# Side-chain swaps in an antibody Fv modelled against a staphylococcal protein

The target is the PBS lyase HEAT-like repeat protein from Staphylococcus.

Target sequence: MEIKEVTQTPNPNTMKIVLQLSGDDFKPNTYSKVKDDQPDYINEILKIDGIASIFQAMNFISVDKKSDVVWDDLLPKVTDTLNEI

Starting Fv, numbered sequentially along each chain: VH: EVKLLESGGGLVQPGGSLKLSCAASGFTFSKYLMNWVRQAPGKGLEWIGEIDNDGSVINYTPSLKDKFIISRDNAKNTLYLQMIKVRSEDTALYYCVRSSAGLFELDSWGQGTLVTVSA VL: QAVVTQESALTTSPGETVTLTCRSSTGAITEYDPVNWVQEKPDHLFTGLIGGISKRFPGVPARFSGSLIGDKAALTITGAQTEDEAIYFCALFYDRFTVFGGGTKLTVL

Predicted complex (target, then binder):
């Protein structure tokens, strides 16, 4: 899965990741638990220890970490996971 | 013609509650995201929140979380804003705004309904 | 948290080209950042102009255009008209919520 941009947001616990997604009409989605009926890349990110939730809209995801975790080690795990799919 | 008509504004005491409505016509309401935006006297615009087409995802400005409840009734083509424990700073015109999920398009605005909070 | 900054006021004349700007406190506005421009006329009449940085909504005059200039979003009015005297707001979409700029009062003399 191609990553186009990774940016900080006004919330230090949230990173915005712009992806190569197809489709012209993206309904917003919020994901907080691994479930069989949601996209594989969403489930793979949620399995990473330290990730709290994902908001998806348009061509991006907003990835929320737990407040007691830092992005230094966590962000590479998220981006490596996306690059493997 | 797209039309958005807000109602339910008026005078309310501090600590009270009020529910605003927005009647939508001229488009398929259930296919659009809807927003509430307010403008206090002499001030700029403040986004309150957005509700998606089926009501399953609702986002609010973080500082306004717990002050407002956004809901919609697609069978009635109506958007709602429940105001909770209002304060004087909640005095404003409240606008209903349509958007599409595809490109963040705030394309249609209502005329607003005035809420006045006074003791 | 995020602050969206616009010129507080600008003055132009009929037939002139004027550019309004929109800056994010969090960094550069890029092609991946959705931007809206909205016009306010008396009395509190709001009209959407542009979404997605440069997409003009149906019915909006062709003299209005949206773009990126450096690290800012911009609204350009090419050949301003007297009816363009208004307040113009930009809006940015952050991770899951929208922030409006303070608005630019455009005077056309």
């Amino acid at each position: 899965m191609e990553i186009k941009e990774v940016t900080q947001t006004p919330n230090p616990n949230t990173m915005k990741i712009v992806l190569q997604l197809s489709g012209d009409d993206f309904k917003p989605n919020t994901y907080s638990k691994v479930k069989d009926d949601q996209p594989d890349y969403i489930n793979e990110i949620l399995k990473i220890d330290g990730i709290a939730s994902i908001f998806q809209a348009m061509n991006f995801i907003s990835v929320d970490k737990k407040s007691d975790v830092v992005w230094d080690d966590l962000l590479p795990k998220v981006t490596d996971t996306l690059n493997e799919i | 013609e797209v039309k958005l008509l807000e109602s339910g504004g008026g005078l309310v005491q501090p600590g009270g509650s009020l529910k605003l409505s927005c009647a939508a016509s001229g488009f398929t309401f259930s296919k659009y995201l809807m927003n509430w935006v307010r403008q206090a006297p002499g001030k700029g615009l403040e986004w309150i929140g957005e509700i998606d087409n089926d009501g399953s995802v609702i986002n609010y400005t973080p500082s306004l979380k717990d002050k407002f409840i956004i809901s919609r009734d697609n069978a009635k083509n109506t958007l709602y804003l429940q105001m909770i424990k209002v304060r004087s700073e909640d005095t404003a015109l409240y606008y209903c705004v349509r958007s599409s999920a595809g490109l963040f398009e705030l394309d249609s605005w209502g005329q607003g309904t005035l809420v006045t909070v006074s003791a | 948290q995020a602050v969206v900054t616009q010129e507080s006021a600008l003055t132009t004349s009929p037939g002139e080209t004027v550019t309004l700007t929109c800056r994010s406190s969090t960094g550069a506005i890029t092609e991946y950042d959705p931007v809206n421009w909205v016009q306010e006329k008396p009395d509190h009449l709001f009209t959407g102009l542009i979404g997605g940085i440069s997409k003009r909504f149906p019915g909006v005059p062709a003299r209005f255009s949206g773009s990126l200039i450096g690290d800012k979003a911009a609204l350009t009015i090419t050949g301003a008209q007297t009816e363009d005297e208004a307040i113009y707001f930009c809006a940015l979409f952050y991770d899951r919520f929208t922030v409006f700029g303070g608005g630019t009062k455009l005077t056309v003399l």

Every structure and outcome here is a computational prediction, and none has been checked by experiment.

## Variant 1

In silico, the affinity of VH S56→T / VH A101→H / VL D95→E falls far below that of the starting design, our baseline. In the baseline, VH S56 hydrogen-bonds to target K27, and VH A101 only brushes the surface. VL D95 lies against target T9 and T14 and makes a backbone hydrogen bond to S62. The variant cannot be placed reliably on the target, so we cannot see which swap does the damage.

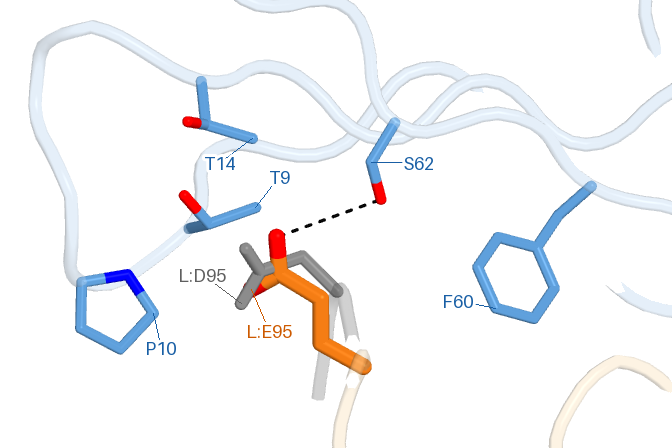
VL D95→E beside target T9, P10, T14, F60 and S62, with the old side chain gray, the new one orange and target residues blue. These views use one predicted model apiece and draw its polar contacts as dashes; the text goes by what most predictions agree on, which may be fewer bonds.

## Variant 2

Introducing VL Y32→D / VL D95→F sharply lowers predicted affinity. VL Y32 normally covers target K4, E5 and V18. An aspartate would give up that broad surface and bring negative charge near E5, while phenylalanine may be too bulky at VL 95. Both explanations are inferences, since no dependable complex emerges.

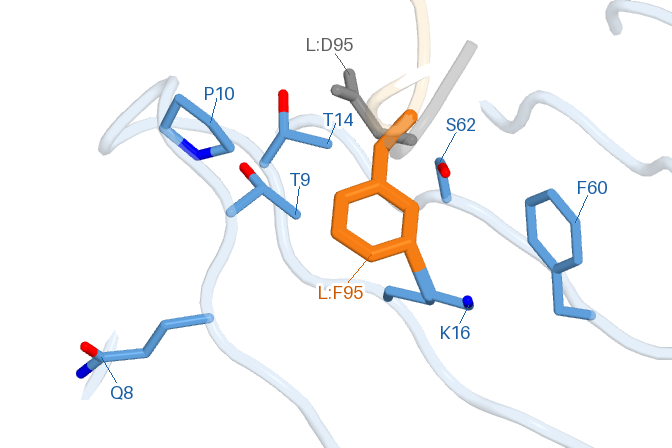
VL D95→F with nearby target residues, including T9, T14 and S62.

## Variant 3

What VL F93→M / VL Y94→F / VL F97→L does to modelled binding is weaken it greatly. In the baseline, VL F93 rests on target M58 and F60, VL Y94 rests on target P10, and VL F97 has no lasting contact. Each swap looks mild, yet together they leave the Fv without a clear position. Perhaps CDR-L3 needs a particular shape as well as hydrophobic character.

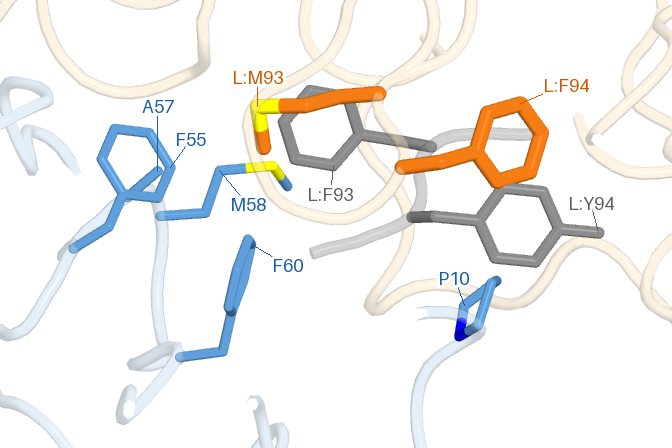
VL F93→M / VL Y94→F with target P10, F55, A57, M58 and F60.

## Variant 4

For VL Y94→N / VL D95→E, the interface is predicted to bind far worse. Asparagine offers less nonpolar surface to target P10, and glutamate lengthens the side chain beside target T9 and T14, though their new contacts are unresolved. VL D95→E has now appeared in two large losses, which makes it suspect, but both times it has company.

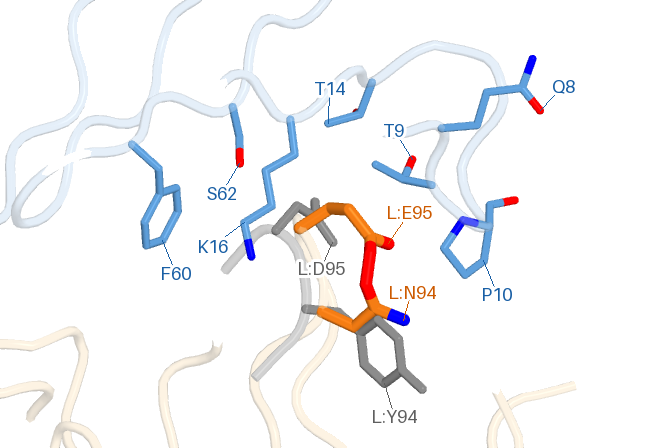
VL Y94→N / VL D95→E with target residues including T9, P10, T14 and S62.

## Variant 5

The computed affinity of VH L33→P / VL F93→E declines steeply relative to the baseline. VH L33 ordinarily leans on target P28, and a proline could distort CDR-H1. At VL 93, glutamate would press a charge against target M58 and F60, shedding water with no partner to compensate. With no trustworthy structure, either could be responsible.

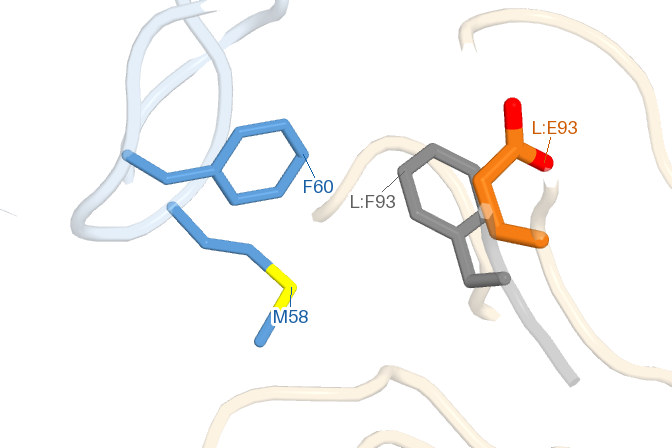
VL F93→E beside target M58 and F60.

## Variant 6

Introducing VH D52→N / VH G102→Y / VH L103→F keeps predicted affinity about where it was. VH N52 gives up the aspartate's salt bridge to target K27 but hydrogen-bonds to the backbone of P28, and VH S56 also lets go of K27. Meanwhile, VH Y102 reaches target F26 and VH F103 settles on target M58, where their predecessors hardly made contact. New aromatic packing plausibly offsets the lost polar bonds. The starting design remains the baseline.

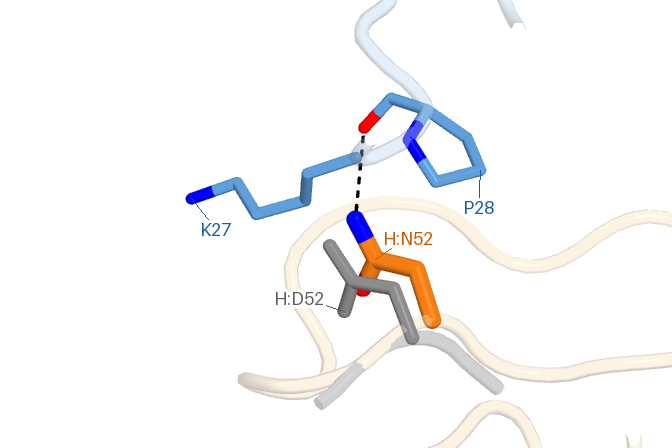
VH D52→N beside target K27 and P28.

## Variant 7

What VH L106→F / VL Y94→V does to predicted binding is strengthen it, and both swaps enter the baseline. VL V94 still meets target P10, so that contact needs no aromatic ring. Its neighbours adjust: VL F93 gains target F55, while VL D95 leaves target T14 and trades its backbone hydrogen bond to S62 for a side-chain one. VL A2 slips off target P10.

The smaller valine may let CDR-L3 seat better. VH 106 has no steady target contact before or after, but it could help indirectly, so the credit belongs to the pair.

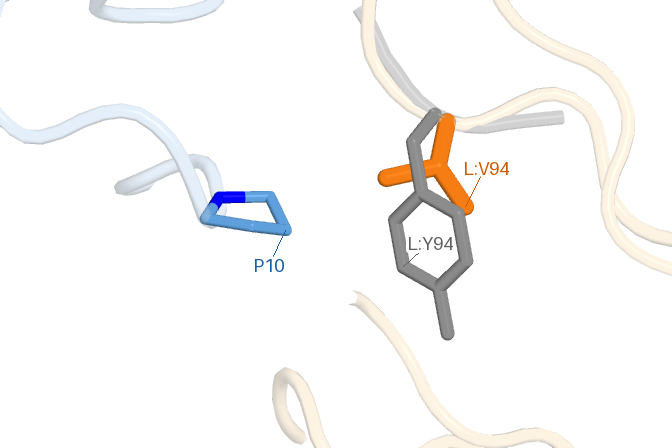
VL Y94→V beside target P10.

## Variant 8

With VH S56→W / VL D33→Y, the modelled interface binds much worse than the new baseline. There, VL D33 forms a salt bridge with target K16 despite sitting near the like charge of E5. Tyrosine would remove the repulsion but also the bridge. VH S56 now only grazes target K27, and tryptophan might crowd that edge. The variant's placement is too uncertain to separate these possibilities.

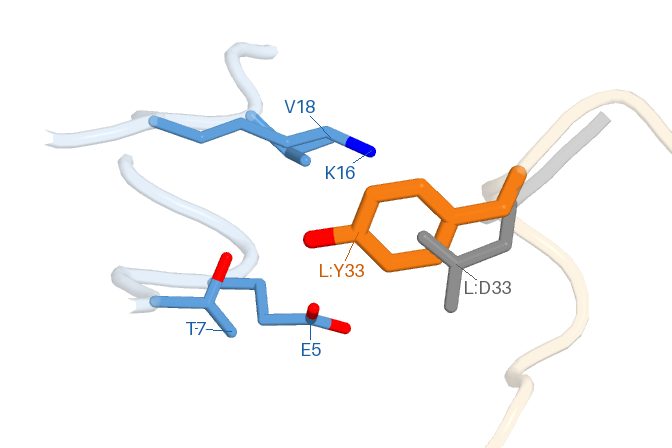
VL D33→Y laid onto the earlier design's pose, with target E5, T7, K16 and V18.

## Variant 9

In silico, the affinity of VH L33→V / VH N53→S / VL T30→I drops far below the baseline. Isoleucine cannot reproduce the hydrogen bond from VL T30 to target E5, and valine may fall short of target P28. VH N53 makes only glancing contact with target K27 to begin with. No convincing complex forms, so the cause stays open.

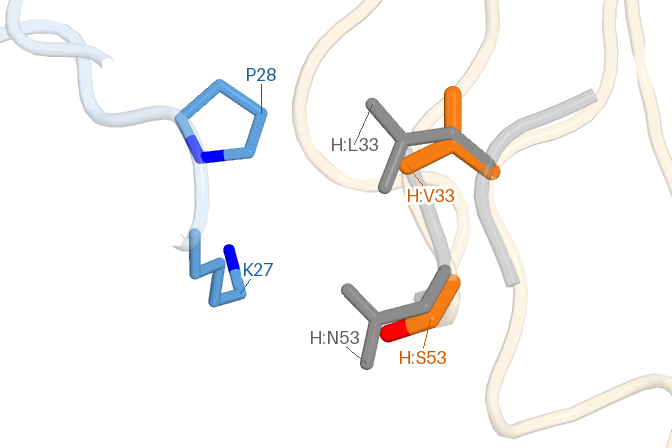
VH L33→V / VH N53→S superimposed on the earlier design's pose, with target K27 and P28.

## Variant 10

Putting VH D52→M / VL F93→M into the binder lowers its expected affinity. VH M52 stays against target P28 but has no charge to pair with K27, and VH V57 loses its hold on P28. VL M93 keeps target M58 and F60 but misses F55. Methionine thus seems to do only part of each job, replacing neither the acid's charge nor the ring's breadth.

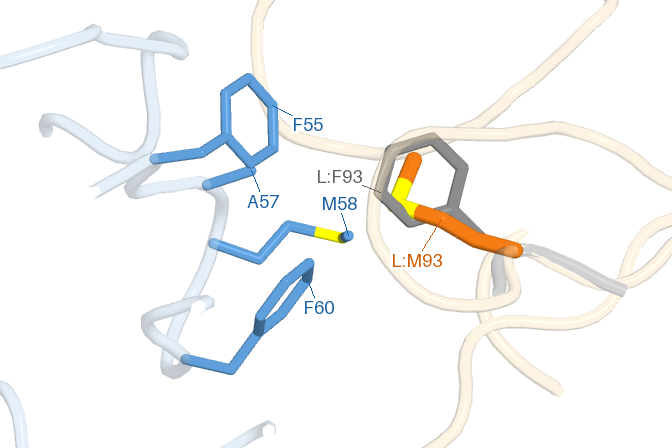
VL F93→M with target F55, A57, M58 and F60.

## Variant 11

What VH N53→R / VH D54→S / VL Y32→W does to computed binding is weaken it severely. VH R53 sets a positive charge beside target K27, and VH S54 loses the aspartate's salt bridge to that lysine. Even the unchanged VH D52 disengages from target K27 and P28, although VH L103 picks up target F26. Since VL W32 preserves the tyrosine's contacts, the likelier cause is disruption of the acidic cradle around K27.

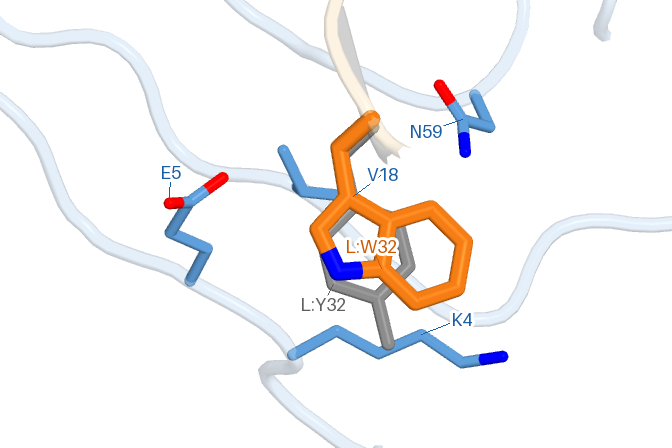
VL Y32→W with target K4, E5, V18 and N59.

## Variant 12

For VH L33→S / VH S100→L / VH A101→R, the interface is predicted to bind better, and all three swaps join the baseline. VH R101 lies against target F26, which alanine scarcely reached; arginine's long chain and flat guanidinium suit an aromatic neighbour. VH S33 gives up target P28, but VH L103 now covers that proline, and VH N53 gains a hydrogen bond to target K27.

VH 100 has no persistent contact as either residue. Shrinking VH 33 may make room for CDR-H3, though no swap is tested alone.

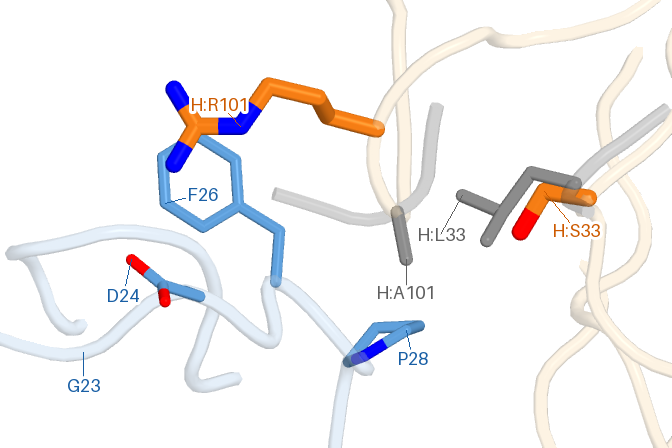
VH L33→S / VH A101→R with target G23, D24, F26 and P28.

## Variant 13

The modelled affinity of VH G102→D / VL P34→V / VL R96→L falls a long way from the updated baseline, and the binding geometry becomes uncertain. VL R96 normally lies on target F55 and forms a salt bridge with D64, which leucine cannot do. VL P34 touches target M58 and may also stiffen its own loop. Aspartate at VH 102 would add bulk and charge where glycine just skims target F26 and P28.

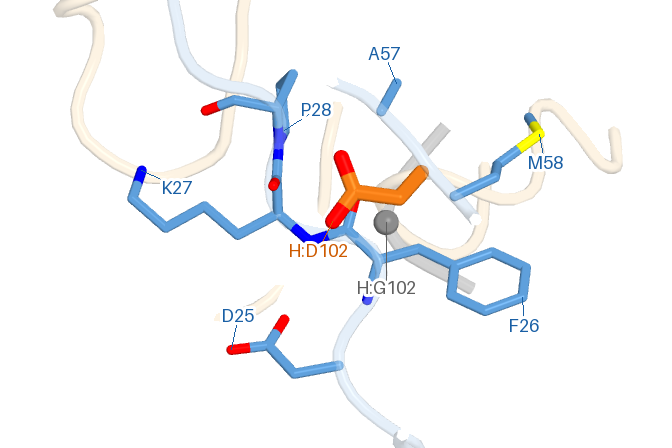
VH G102→D laid onto the earlier design's pose, with target residues including F26, K27, P28 and M58.

## Variant 14

Introducing VL P34→Y / VL D95→H / VL R96→G greatly reduces predicted affinity. Glycine removes the side chain that engages target F55 and D64, histidine may disturb the hydrogen bond to target S62, and tyrosine may crowd target M58. We have no reliable structure to confirm this. This loss and the previous one both alter VL P34 and VL R96, so their contributions cannot be separated.

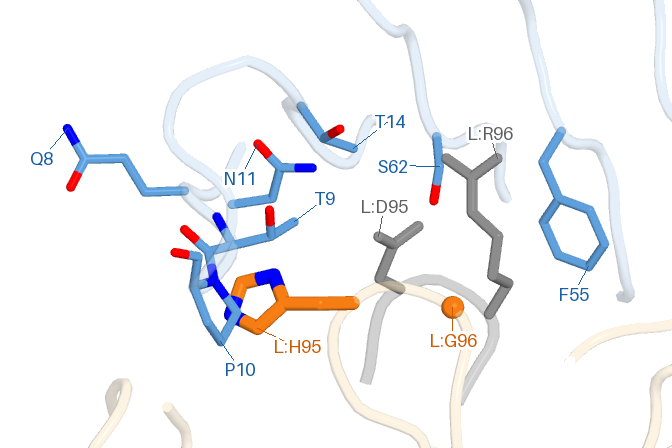
VL D95→H / VL R96→G overlaid on the earlier design's pose, with target residues including T9, T14, F55 and S62.

## Variant 15

What VH N59→D / VL D33→E / VL P34→I does to expected binding is weaken it drastically. Glutamate keeps the charge that VL D33 offers target K16, but its extra length might worsen the repulsion from E5. The proline against target M58 is replaced again, and VH 59 acquires a charge at the fringe of target F55. The new contacts cannot be read with any confidence.

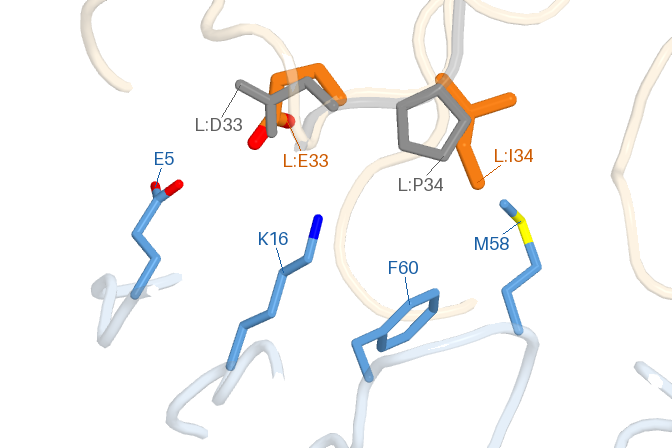
VL D33→E / VL P34→I with target E5, K16, M58 and F60.

## Variant 16

With VL Y32→N / VL K55→N / VL T98→S, the computed interface binds better, and all three swaps are kept. VL N32 loses the tyrosine's contact with target K4 but retains V18 and the backbone hydrogen bond to K16. It also hydrogen-bonds to target E5, while VL T30 ceases to.

A neutral amide can donate to that carboxylate, whereas the aspartate in variant 2 would presumably repel it. VL 55 and VL 98 make no steady target contact before or after, so VL N32 is the most visible explanation, though indirect effects remain possible.

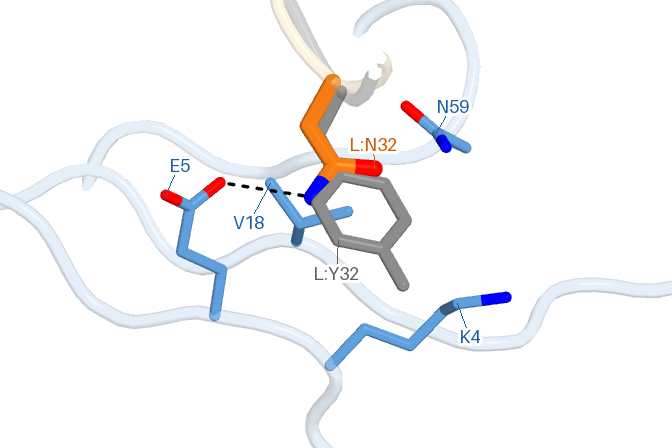
VL Y32→N with target K4, E5, V18 and N59.

## The resulting design

Variant 16 is the best design overall and is predicted to bind far better than the start. It carries VH L33→S / VH S100→L / VH A101→R / VH L106→F together with VL Y32→N / VL K55→N / VL Y94→V / VL T98→S.

Final sequence: VH: EVKLLESGGGLVQPGGSLKLSCAASGFTFSKYSMNWVRQAPGKGLEWIGEIDNDGSVINYTPSLKDKFIISRDNAKNTLYLQMIKVRSEDTALYYCVRSLRGLFEFDSWGQGTLVTVSA VL: QAVVTQESALTTSPGETVTLTCRSSTGAITENDPVNWVQEKPDHLFTGLIGGISNRFPGVPARFSGSLIGDKAALTITGAQTEDEAIYFCALFVDRFSVFGGGTKLTVL

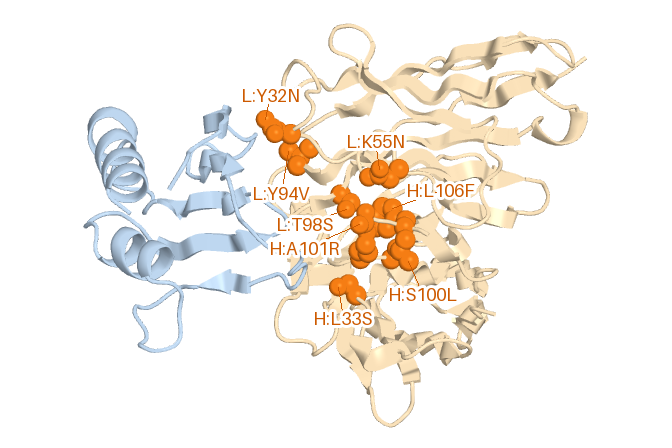
The whole final complex, with the target pale blue, the binder pale orange and side chains that differ from the start as orange spheres.

## What this target wants from a binder

The predictions favor hydrophobic packing flanked by matched charges. Target F55, M58 and F60 suit an aromatic ring at VL 93, supported by VL P34, VH L103 and VH F104. Target K27 calls for acids at VH 52 and VH 54, with hydrogen bonds from VH N53 and VH S56. VL D33 pairs with target K16, and VL R96 with target D64.

Elsewhere, the favored design has a long arginine at VH 101 against target F26, VH V57 and VH L103 on target P28, and a compact hydrophobe at VL 94 on target P10. It keeps aspartate at VL 95 beside target S62 and offers target E5 a neutral hydrogen-bond donor at VL 32.

The predictions argue against removing salt bridges, placing positive charge beside target K27 or negative charge on the hydrophobic patch, and replacing VL P34 or VL D95. Even aspartate to glutamate should not be assumed harmless. Because every variant combines swaps, these preferences are inferences, but each predicted gain preserves the salt bridges and VL F93 while adjusting the residues around them.